# Editing an antibody Fv against XC_4246

The target was UPF0225 protein XC_4246 from Xanthomonas campestris pv. campestris.

Target sequence: MSPSTPTDPCPCGRAAGYAQCCGQYHAGAAAPDAETLMRARYSAYVRRNVDYLLASWHPSTRPAELALDEGGRTTWLGLNVQRAIATGADTAEVVFLARYRIGGGSAVRMTEHSRFVREDGHWYYLDAR

Starting Fv, numbered sequentially along each chain: VH: QVQLVQSGAEVKKPGASVKVSCKASGYDFTLYPIHWVRQAPGQGLEWMGRIITDSGNTKYAPRLQDRVTMTRDTSTSTVYMELSSLRSEDTAVYYCARFRPRAPWYWGQGTTVTVSS VL: DVVMTQSPLSLPVTLGQPASISCKSSQSLTRGKRYTYLNWFQQRPGQSPRRLIYWASNRASGVPDRFSGSGSGTDFTLKISRVEAEDVGVYYCMQYLGGPLTFGQGTRLEIK

The predicted pose of the binder on its target:
């Protein structure tokens, strides 16, 4: 069975449906690299998937509270991965631009330089520089 | 191999301060926060806080935040925990630790701090 | 703060018999649908703590399969199927979801 042309496109912007893209990682598959993890985390923000965000966050850096979009006001407008850099065998960094809007407000551009580590076959988000 | 090696035992009087060091080796010091946990004699474990070794940013347990300071020196791969205005109930073994998501944590050997009047 | 309450606080066990330790949290440790943010630690006499269980039921690498964890929400259990002499020590539950990280009071396991 061929994957259909996306009728539910992945929020991360790759040319695939959610289920064949970030959905597999939200279901438990290990992301193969830091860029894929970062894209899966962006899709988790879009879908308000708290489980994935907390589980993919390194426990040493994870915030005690993760408040996702009080009142459902955030509309995510897109993701642009600008650089993905292996910094060692189990370390990487990703520079990306995300756009979003709160309520009827203007689009906000967020640029982030994120750090990632791989431990026991799983990539984790550490923090932003 | 990863090691966390702590400074030696301290005996202090009430009202003094103590500064315990934790030297990390075997990994890139700036990739992982260091957490501090203490254990009073015959008591359970108490989380004190953590420091992000890259930025120096800290988060402390609310009960201790007025008296605890954590710092690091990236040139020596060392974290410091300082506790001021010591009381007898601060007598404890103080541990530094590096968390791991799916494996046992790395722990320092512990530093005994005794506060006696 | 999330309060973690263990029972029993003292657990004498005959060698080779099972042991069971209860832990209750003052708030749910399950945030979404899948993960429960509860650890179990073992501390042998004179040693640093050692994590046995993460996410309430997953054994950390290198932990013998006689240890198992279960529970979700606010009620959790650590079981040892057959207690061995090396299992003597104090066992702690710990939550790592909300507020400052907090531990239970500990359960001292002894061979009677």
């Amino acid at each position: 069975m061929s994957p259909s042309t996306p009728t539910d496109p992945c929020p991360c912007g790759r040319a695939a449906g959610y289920a064949q893209c970030c959905g597999q990682y939200h279901a438990g598959a290990a992301a193969p690299d830091a860029e894929t993890l970062m894209r899966a985390r962006y899709s988790a923000y879009v879908r308000r998937n708290v489980d994935y965000l907390l589980a993919s966050w390194h426990p040493s850096t994870r915030p005690a509270e993760l408040a996702l979009d009080e009142g459902g006001r955030t509309t995510w407008l897109g993701l642009n991965v600008q650089r993905a850099i292996a910094t060692g065998a189990d370390t990487a960094e990703v520079v990306f631009l995300a756009r979003y809007r709160i309520g009827g407000g203007s689009a906000v551009r967020m640029t982030e330089h994120s750090r990632f580590v791989r431990e026991d076959g799983h990539w984790y988000y550490l923090d932003a520089r | 191999q990863v090691q966390l090696v702590q400074s030696g035992a301290e005996v202090k009087k009430p009202g003094a301060s103590v500064k315990v060091s934790c030297k990390a080796s075997g990994y890139d010091f700036t990739l992982y926060p260091i957490h501090w946990v203490r254990q009073a004699p015959g008591q359970g474990l108490e989380w004190m806080g953590r420091i992000i070794t890259d930025s120096g940013n800290t988060k402390y347990a609310p009960r201790l935040q007025d008296r605890v300071t954590m710092t690091r020196d990236t040139s020596t791969s060392t974290v410091y925990m300082e506790l001021s205005s010591l009381r007898s109930e601060d007598t404890a073994v103080y541990y530094c630790a590096r968390f791991r998501p799916r494996a046992p944590w790395y722990w320092g050997q512990g530093t005994t701090v005794t506060v006696s009047s | 703060d999330v309060v973690m309450t263990q029972s029993p606080l003292s657990l004498p066990v005959t060698l080779g018999q099972p042991a069971s330790i209860s832990c209750k949290s003052s708030q749910s440790l399950t945030r979404g649908k899948r993960y429960t943010y509860l650890n179990w630690f073992q501390q042998r006499p004179g040693q640093s703590p050692r994590r046995l269980i993460y996410w309430a039921s997953n054994r950390a690498s290198g932990v013998p399969d006689r240890f198992s964890g279960s529970g979700s929400g606010t009620d959790f259990t650590l079981k040892i199927s057959r207690v061995e002499a090396e299992d003597v020590g104090v066992y702690y539950c710990m939550q790592y979801l909300g507020g400052p990280l907090t531990f239970g009071q500990g359960t001292r396991l002894e061979i009677k």

All structures and effects described here were computed by a prediction model, and none was measured.

## 1. VH R50L

VH R50L sharply reduced predicted binding. Arg50, in CDR-H2, had only grazed target Ser60, yet the leucine mutant could not be placed reliably on the target. That marginal contact did not explain so large a loss.

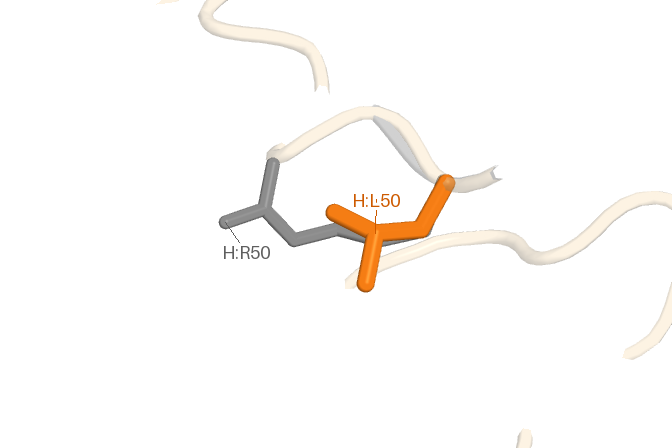
VH R50L, with the old side chain gray and the new one orange; target residues, blue in close-ups, are too distant to appear. These views use one predicted model apiece and draw its polar contacts as dashes; some don't hold up in repeat predictions, and the text doesn't count them.

## 2. VL R34Y

With VL R34Y, computed binding went down steeply. Arg34 of CDR-L1 had hydrogen-bonded to the backbones of target His26 and Ala27 and, through its own backbone, to target Asp51. The mutant had no dependable pose. Tyrosine probably could not match arginine's flexible reach and multiple hydrogen-bond donors.

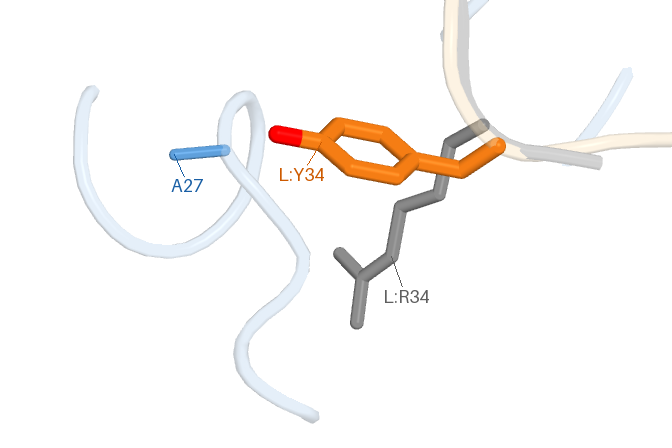
VL R34Y near target Ala27, with the old binder overlaid on the new pose.

## 3. VH R98N

VH R98N was predicted to be highly deleterious. In CDR-H3, Arg98 had formed a salt bridge with target Glu119. The shorter, neutral asparagine left the docking uncertain, perhaps through loss of that charge or of support for the loop.

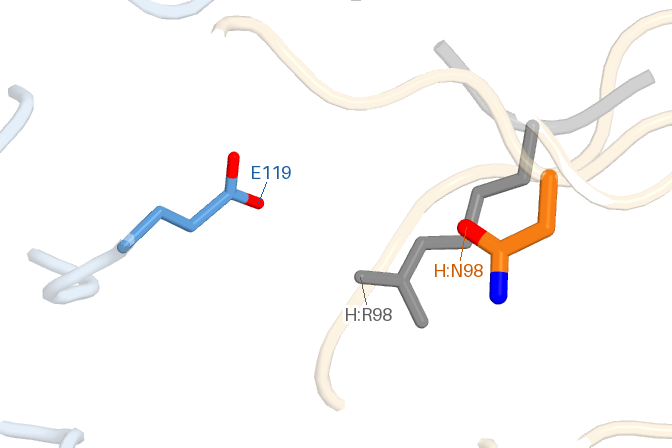
VH R98N beside target Glu119.

## 4. VL R31Y

Predicted binding was greatly reduced by VL R31Y. Arg31 of CDR-L1 had lain against target Val50 and Leu54 and hydrogen-bonded to the target backbone at Leu66. No credible complex emerged with tyrosine, whose rigid ring may have been unable to do both jobs.

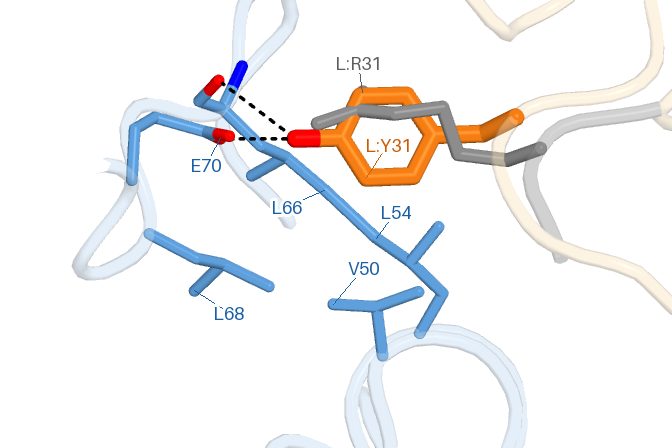
VL R31Y with target Val50, Leu54, Leu66, Leu68 and Glu70.

## 5. VH P33S + VL Y37V

VH P33S + VL Y37V was predicted to impair binding severely. VH Pro33 had rested on the target loop at Ser60 and Thr61, and VL Tyr37 on target Leu54 and Arg62. The mutant's placement was unreliable. Either a looser CDR-H1 or the missing aromatic ring could have been responsible.

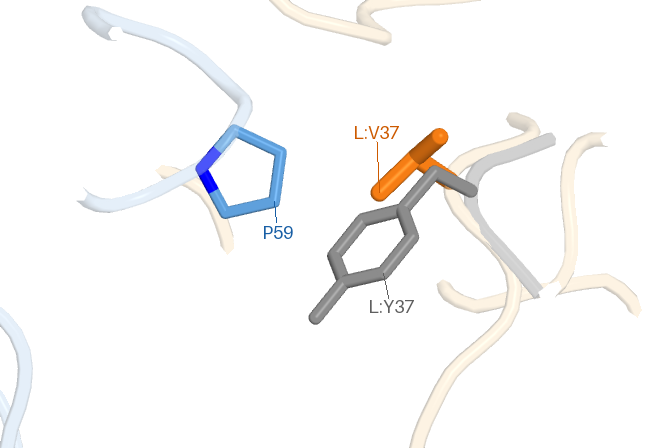
VL Y37V near target Pro59, with the old binder overlaid on the new pose.

## 6. VL G99A

VL G99A was predicted to be very harmful. Gly99 of CDR-L3 had merely brushed target Ala64, and the mutant gave no trustworthy pose. The contacts offered little explanation, although the loop may have needed a backbone shape that favors glycine.

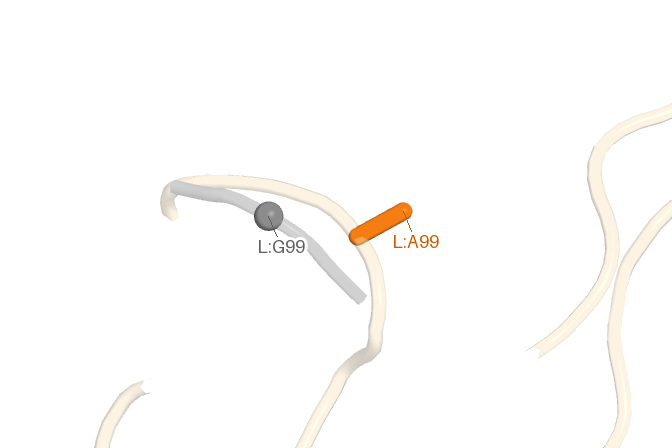
VL G99A, with no target residue near enough to draw.

## 7. VL R31Q + Y35H

Computed binding went far down with VL R31Q + Y35H. Both residues had lined a target helix, Arg31 at Val50 and Leu54, and Tyr35 at Asp51 and Ala55. No binding mode was resolved with confidence. The smaller replacements may have covered the helix poorly, but their effects could not be separated.

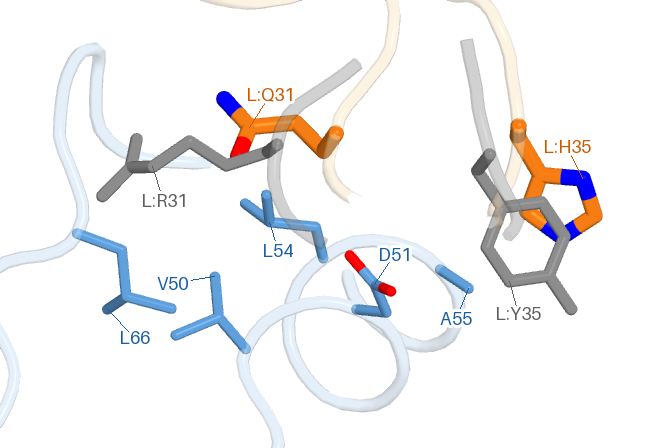
VL R31Q + Y35H with target Val50, Asp51, Leu54, Ala55 and Leu66.

## 8. VL Y96D

VL Y96D improved predicted binding. Tyr96 of CDR-L3 had leaned on target Arg62 and made a backbone hydrogen bond to it. Aspartate kept that bond and replaced the packing with a salt bridge, suggesting that an opposite charge suited this arginine better than a ring. This mutant replaced the starting Fv as the running best.

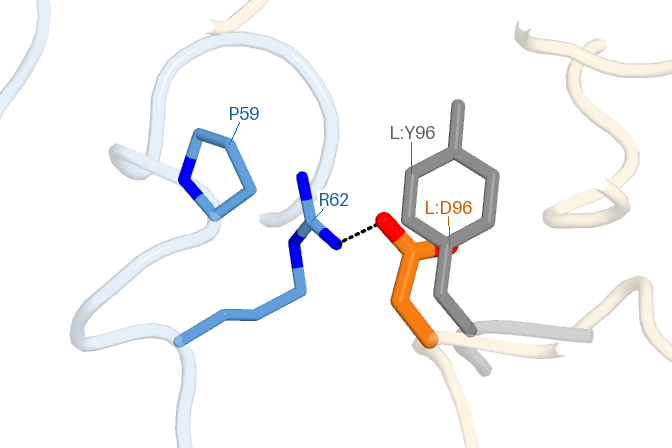
VL Y96D with target Pro59 and Arg62.

## 9. VL Y35K + D96E

Relative to the running best, VL Y35K + D96E reduced predicted binding. Lys35 still touched target Ala55 but lacked tyrosine's packing and backbone hydrogen bond with target Asp51. Glu96 kept the salt bridge to target Arg62 without the backbone bond. Salt bridges from VH Asp54 to target Arg115 and from VH Arg98 to target Glu119 also disappeared, so the pair may have shifted the whole Fv.

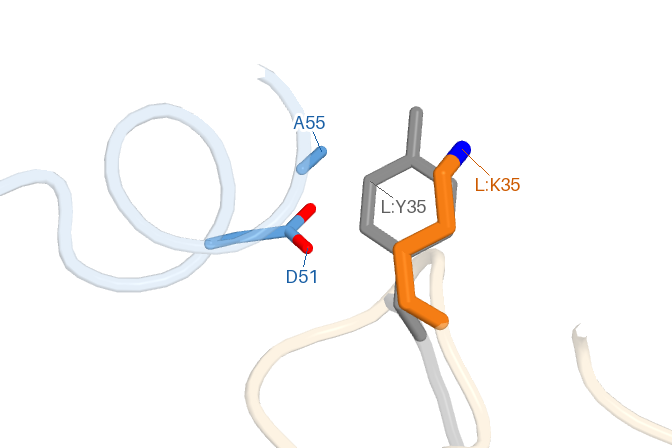
VL Y35K with target Asp51 and Ala55.

## 10. VH Y32N + P33M

VH Y32N + P33M was predicted to be strongly deleterious. In CDR-H1, Tyr32 had covered target strand residues Val117 and Glu119, while Pro33 met target Ser60 and Thr61. The mutant could not be docked convincingly. Lost aromatic packing and lost loop rigidity were both plausible causes.

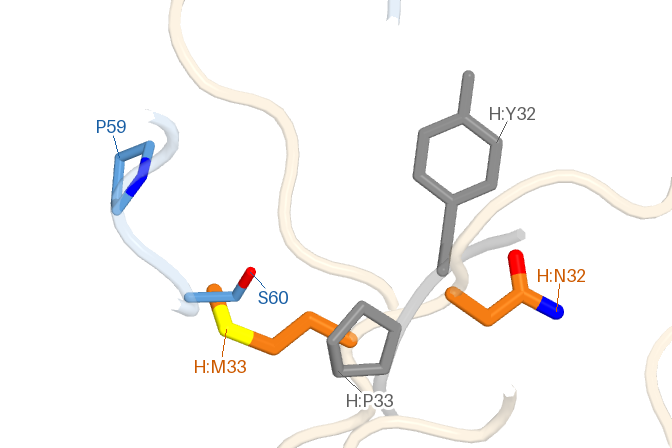
VH Y32N + P33M near target Pro59 and Ser60, with the old binder overlaid on the new pose.

## 11. VH T30Q + P33N

With VH T30Q + P33N, predicted binding was much reduced. Gln30 lost threonine's backbone hydrogen bond to target Arg115. Asn33 touched target Ser60 and bonded to its backbone, but lacked proline's contact with target Thr61. VH His35 let go of target Ser60, and VH Asp54 approached the like-charged target Asp127. These costs apparently outweighed gains such as a salt bridge from VH Arg100 to target Asp120.

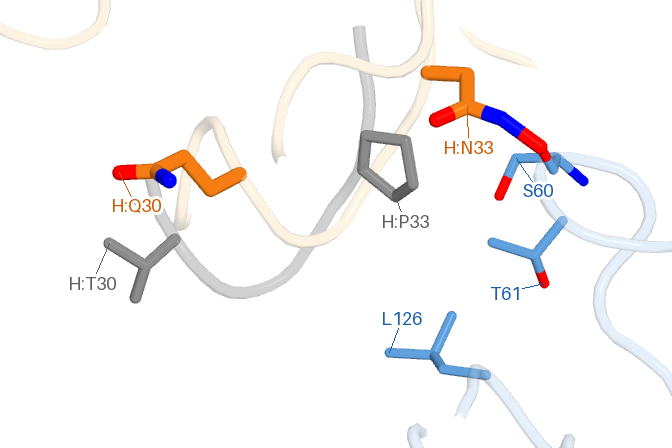
VH T30Q + P33N with target Ser60, Thr61 and Leu126.

## 12. VH F99Y

VH F99Y left predicted binding essentially unchanged. Phe99 of CDR-H3 had contacted target Pro59 and Ser60, whereas tyrosine touched only Pro59. VH Arg50 gained a hydrogen bond to the target backbone at Ser60, while VL Asp96 lost its salt bridge. Gains and losses seemed to cancel, and phenylalanine was retained.

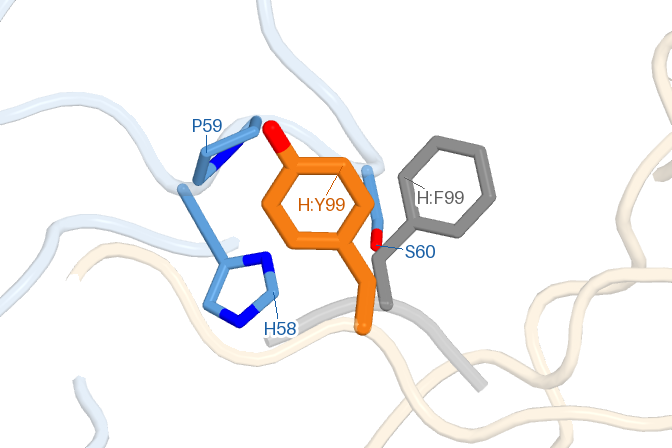
VH F99Y with target His58, Pro59 and Ser60.

## 13. VL R31W + D96E

VL R31W + D96E sent computed binding sharply down. In the running best, VL Arg31 touched target Leu54 and bonded to the target backbone at Ala64, while VL Asp96 paired with target Arg62. The mutant's pose was uncertain. Bulky tryptophan may have fitted poorly, although this mutant did not isolate it.

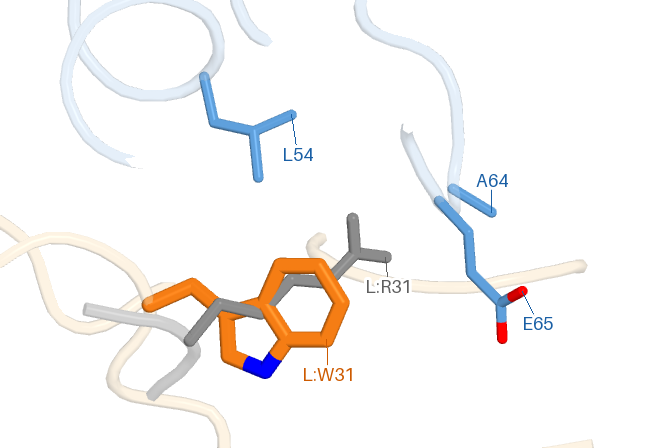
VL R31W near target Leu54, Ala64 and Glu65, with the old binder overlaid on the new pose.

## 14. VL R34G

VL R34G was predicted to impair binding greatly. Arg34 had hydrogen-bonded to the target backbone at His26 and held target Asp51 through packing and a backbone bond. Glycine made no consistent contact, and distant VH salt bridges to target Arg115 and Glu119 vanished. Together with the tyrosine mutant, this suggested that arginine anchored CDR-L1.

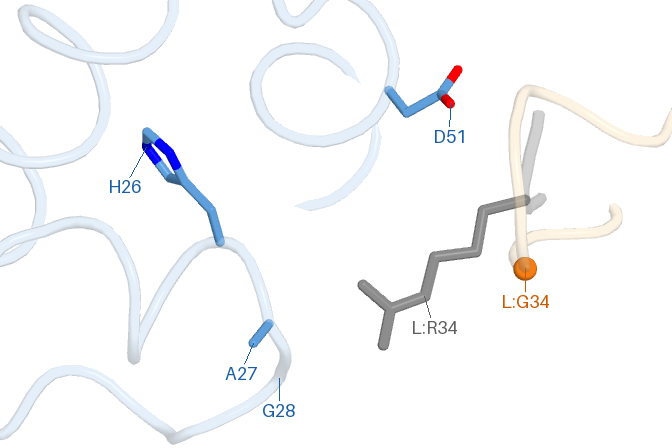
VL R34G with target His26, Ala27, Gly28 and Asp51.

## 15. VH P101V

Computed binding went up with VH P101V. Like proline, valine in CDR-H3 nestled against target His58, Pro59 and Tyr124. Packing on target Glu119 gave way to a backbone hydrogen bond, plausibly through the amide hydrogen that proline lacks. That may have offset the loss of the VH Arg98 salt bridge to the same glutamate. The mutant became the running best.

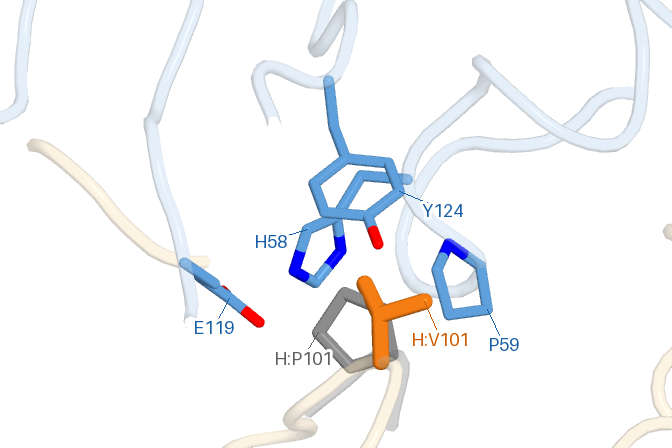
VH P101V with target His58, Pro59, Glu119 and Tyr124.

## 16. VH L31S + V101P

VH L31S + V101P was predicted to be slightly beneficial. In CDR-H1, Ser31 kept leucine's contact with target Thr91 but not with target Val117. The restored Pro101 gave up contact with target His58 and traded the backbone bond to target Glu119 for packing. VH Tyr32 lost its hydrogen bond to that glutamate, but VH Arg98 regained its salt bridge, and VH Arg100 paired with target Asp120. The smaller serine may have let the VH loops settle differently. Both edits passed into the running best.

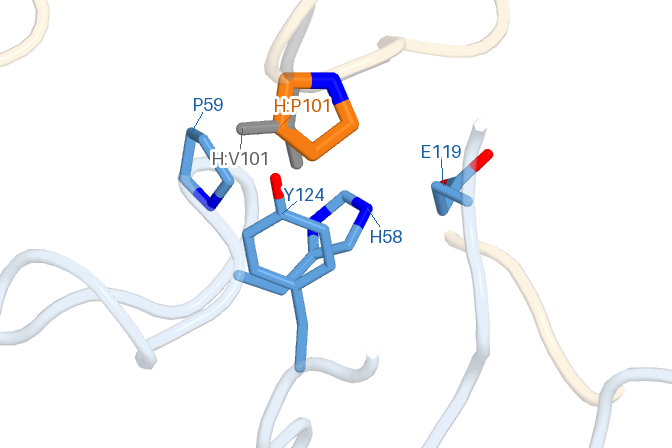
VH V101P with target His58, Pro59, Glu119 and Tyr124.

## 17. VH P33T

Predicted binding was severely reduced by VH P33T. Pro33 had sat against target Ser60 and Leu126, and threonine yielded no reliable complex. Every mutant replacing this proline fared far worse, and this single edit suggested that its ring or backbone constraint mattered in itself.

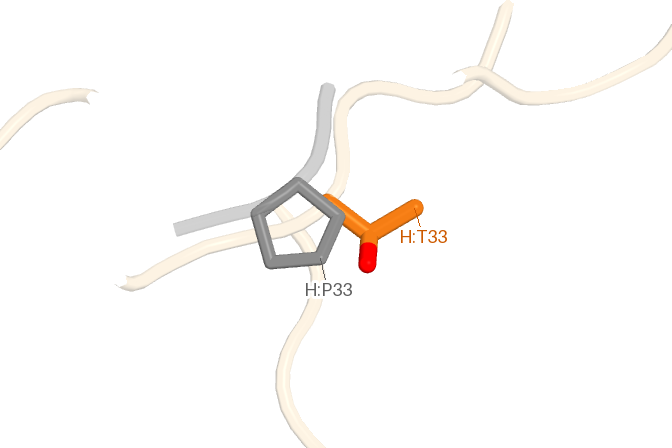
VH P33T, with no target residue near enough to draw.

## 18. VL D96E

VL D96E was predicted to be about neutral. Glutamate preserved aspartate's backbone hydrogen bond and salt bridge with target Arg62, and VL Arg31 gained a salt bridge to target Glu65. This tolerance pointed to VL Y35K and VL R31W as the likelier causes of the losses in mutants 9 and 13, although the background differed. Aspartate stayed in the running best.

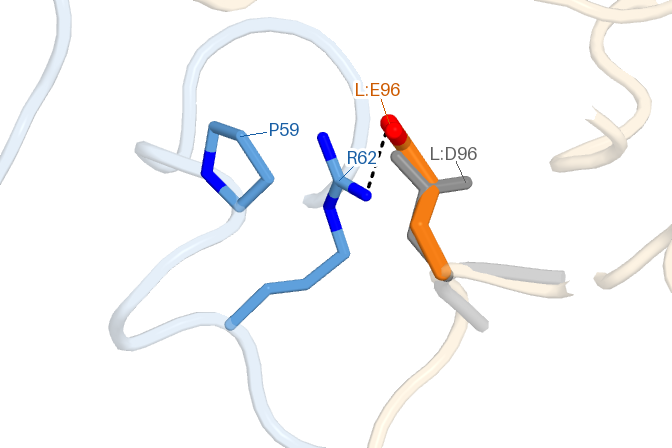
VL D96E with target Pro59 and Arg62.

## The overall best design

Mutant 16 was the best overall, with a confidently modelled interface and predicted binding greatly improved over the start. Its net edits were VH L31S + VL Y96D. It differed from mutant 8 only by VH L31S, which implied that the serine was helpful.

Final sequence: VH: QVQLVQSGAEVKKPGASVKVSCKASGYDFTSYPIHWVRQAPGQGLEWMGRIITDSGNTKYAPRLQDRVTMTRDTSTSTVYMELSSLRSEDTAVYYCARFRPRAPWYWGQGTTVTVSS VL: DVVMTQSPLSLPVTLGQPASISCKSSQSLTRGKRYTYLNWFQQRPGQSPRRLIYWASNRASGVPDRFSGSGSGTDFTLKISRVEAEDVGVYYCMQDLGGPLTFGQGTRLEIK

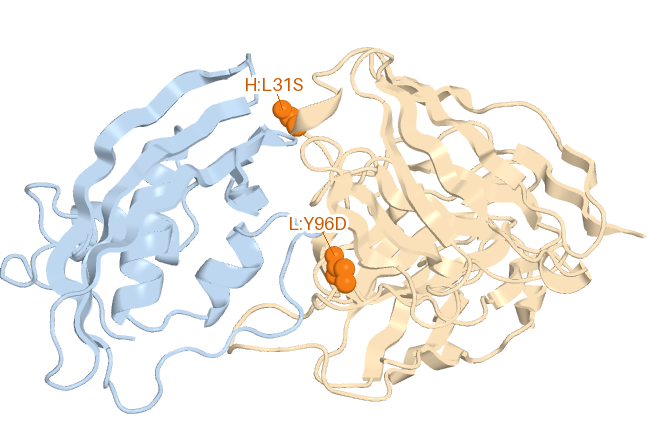
The final complex, with the target pale blue, the binder pale orange, and VH Ser31 and VL Asp96 as orange spheres.

## What this target wants from a binder

In VL, the predictions favored an acidic residue at position 96 facing target Arg62, with aspartate and glutamate about equal. They also favored arginines at VL 31 and 34, which reached the target backbone, and tyrosines at VL 35 and 37 along the target helix from Asp51 to Ala55, though those tyrosines were changed only in double mutants.

In VH, they favored proline at 33 against target Ser60 and serine over leucine at 31 beside target Thr91. Either phenylalanine or tyrosine served at VH 99. Valine surpassed proline at VH 101 alongside VH Leu31, but was untested with the serine. The best model also placed VH Tyr32 on target Val117, paired VH Asp54 with target Arg115 and Arg129, and paired VH Arg98 and Arg100 with target Glu119 and Asp120.

The predictions argued against replacing VH Pro33, VH Arg98, VL Arg31 or VL Arg34. They also disfavored leucine at VH 50 and alanine at VL 99, so a residue that scarcely touched the target was not necessarily free to change.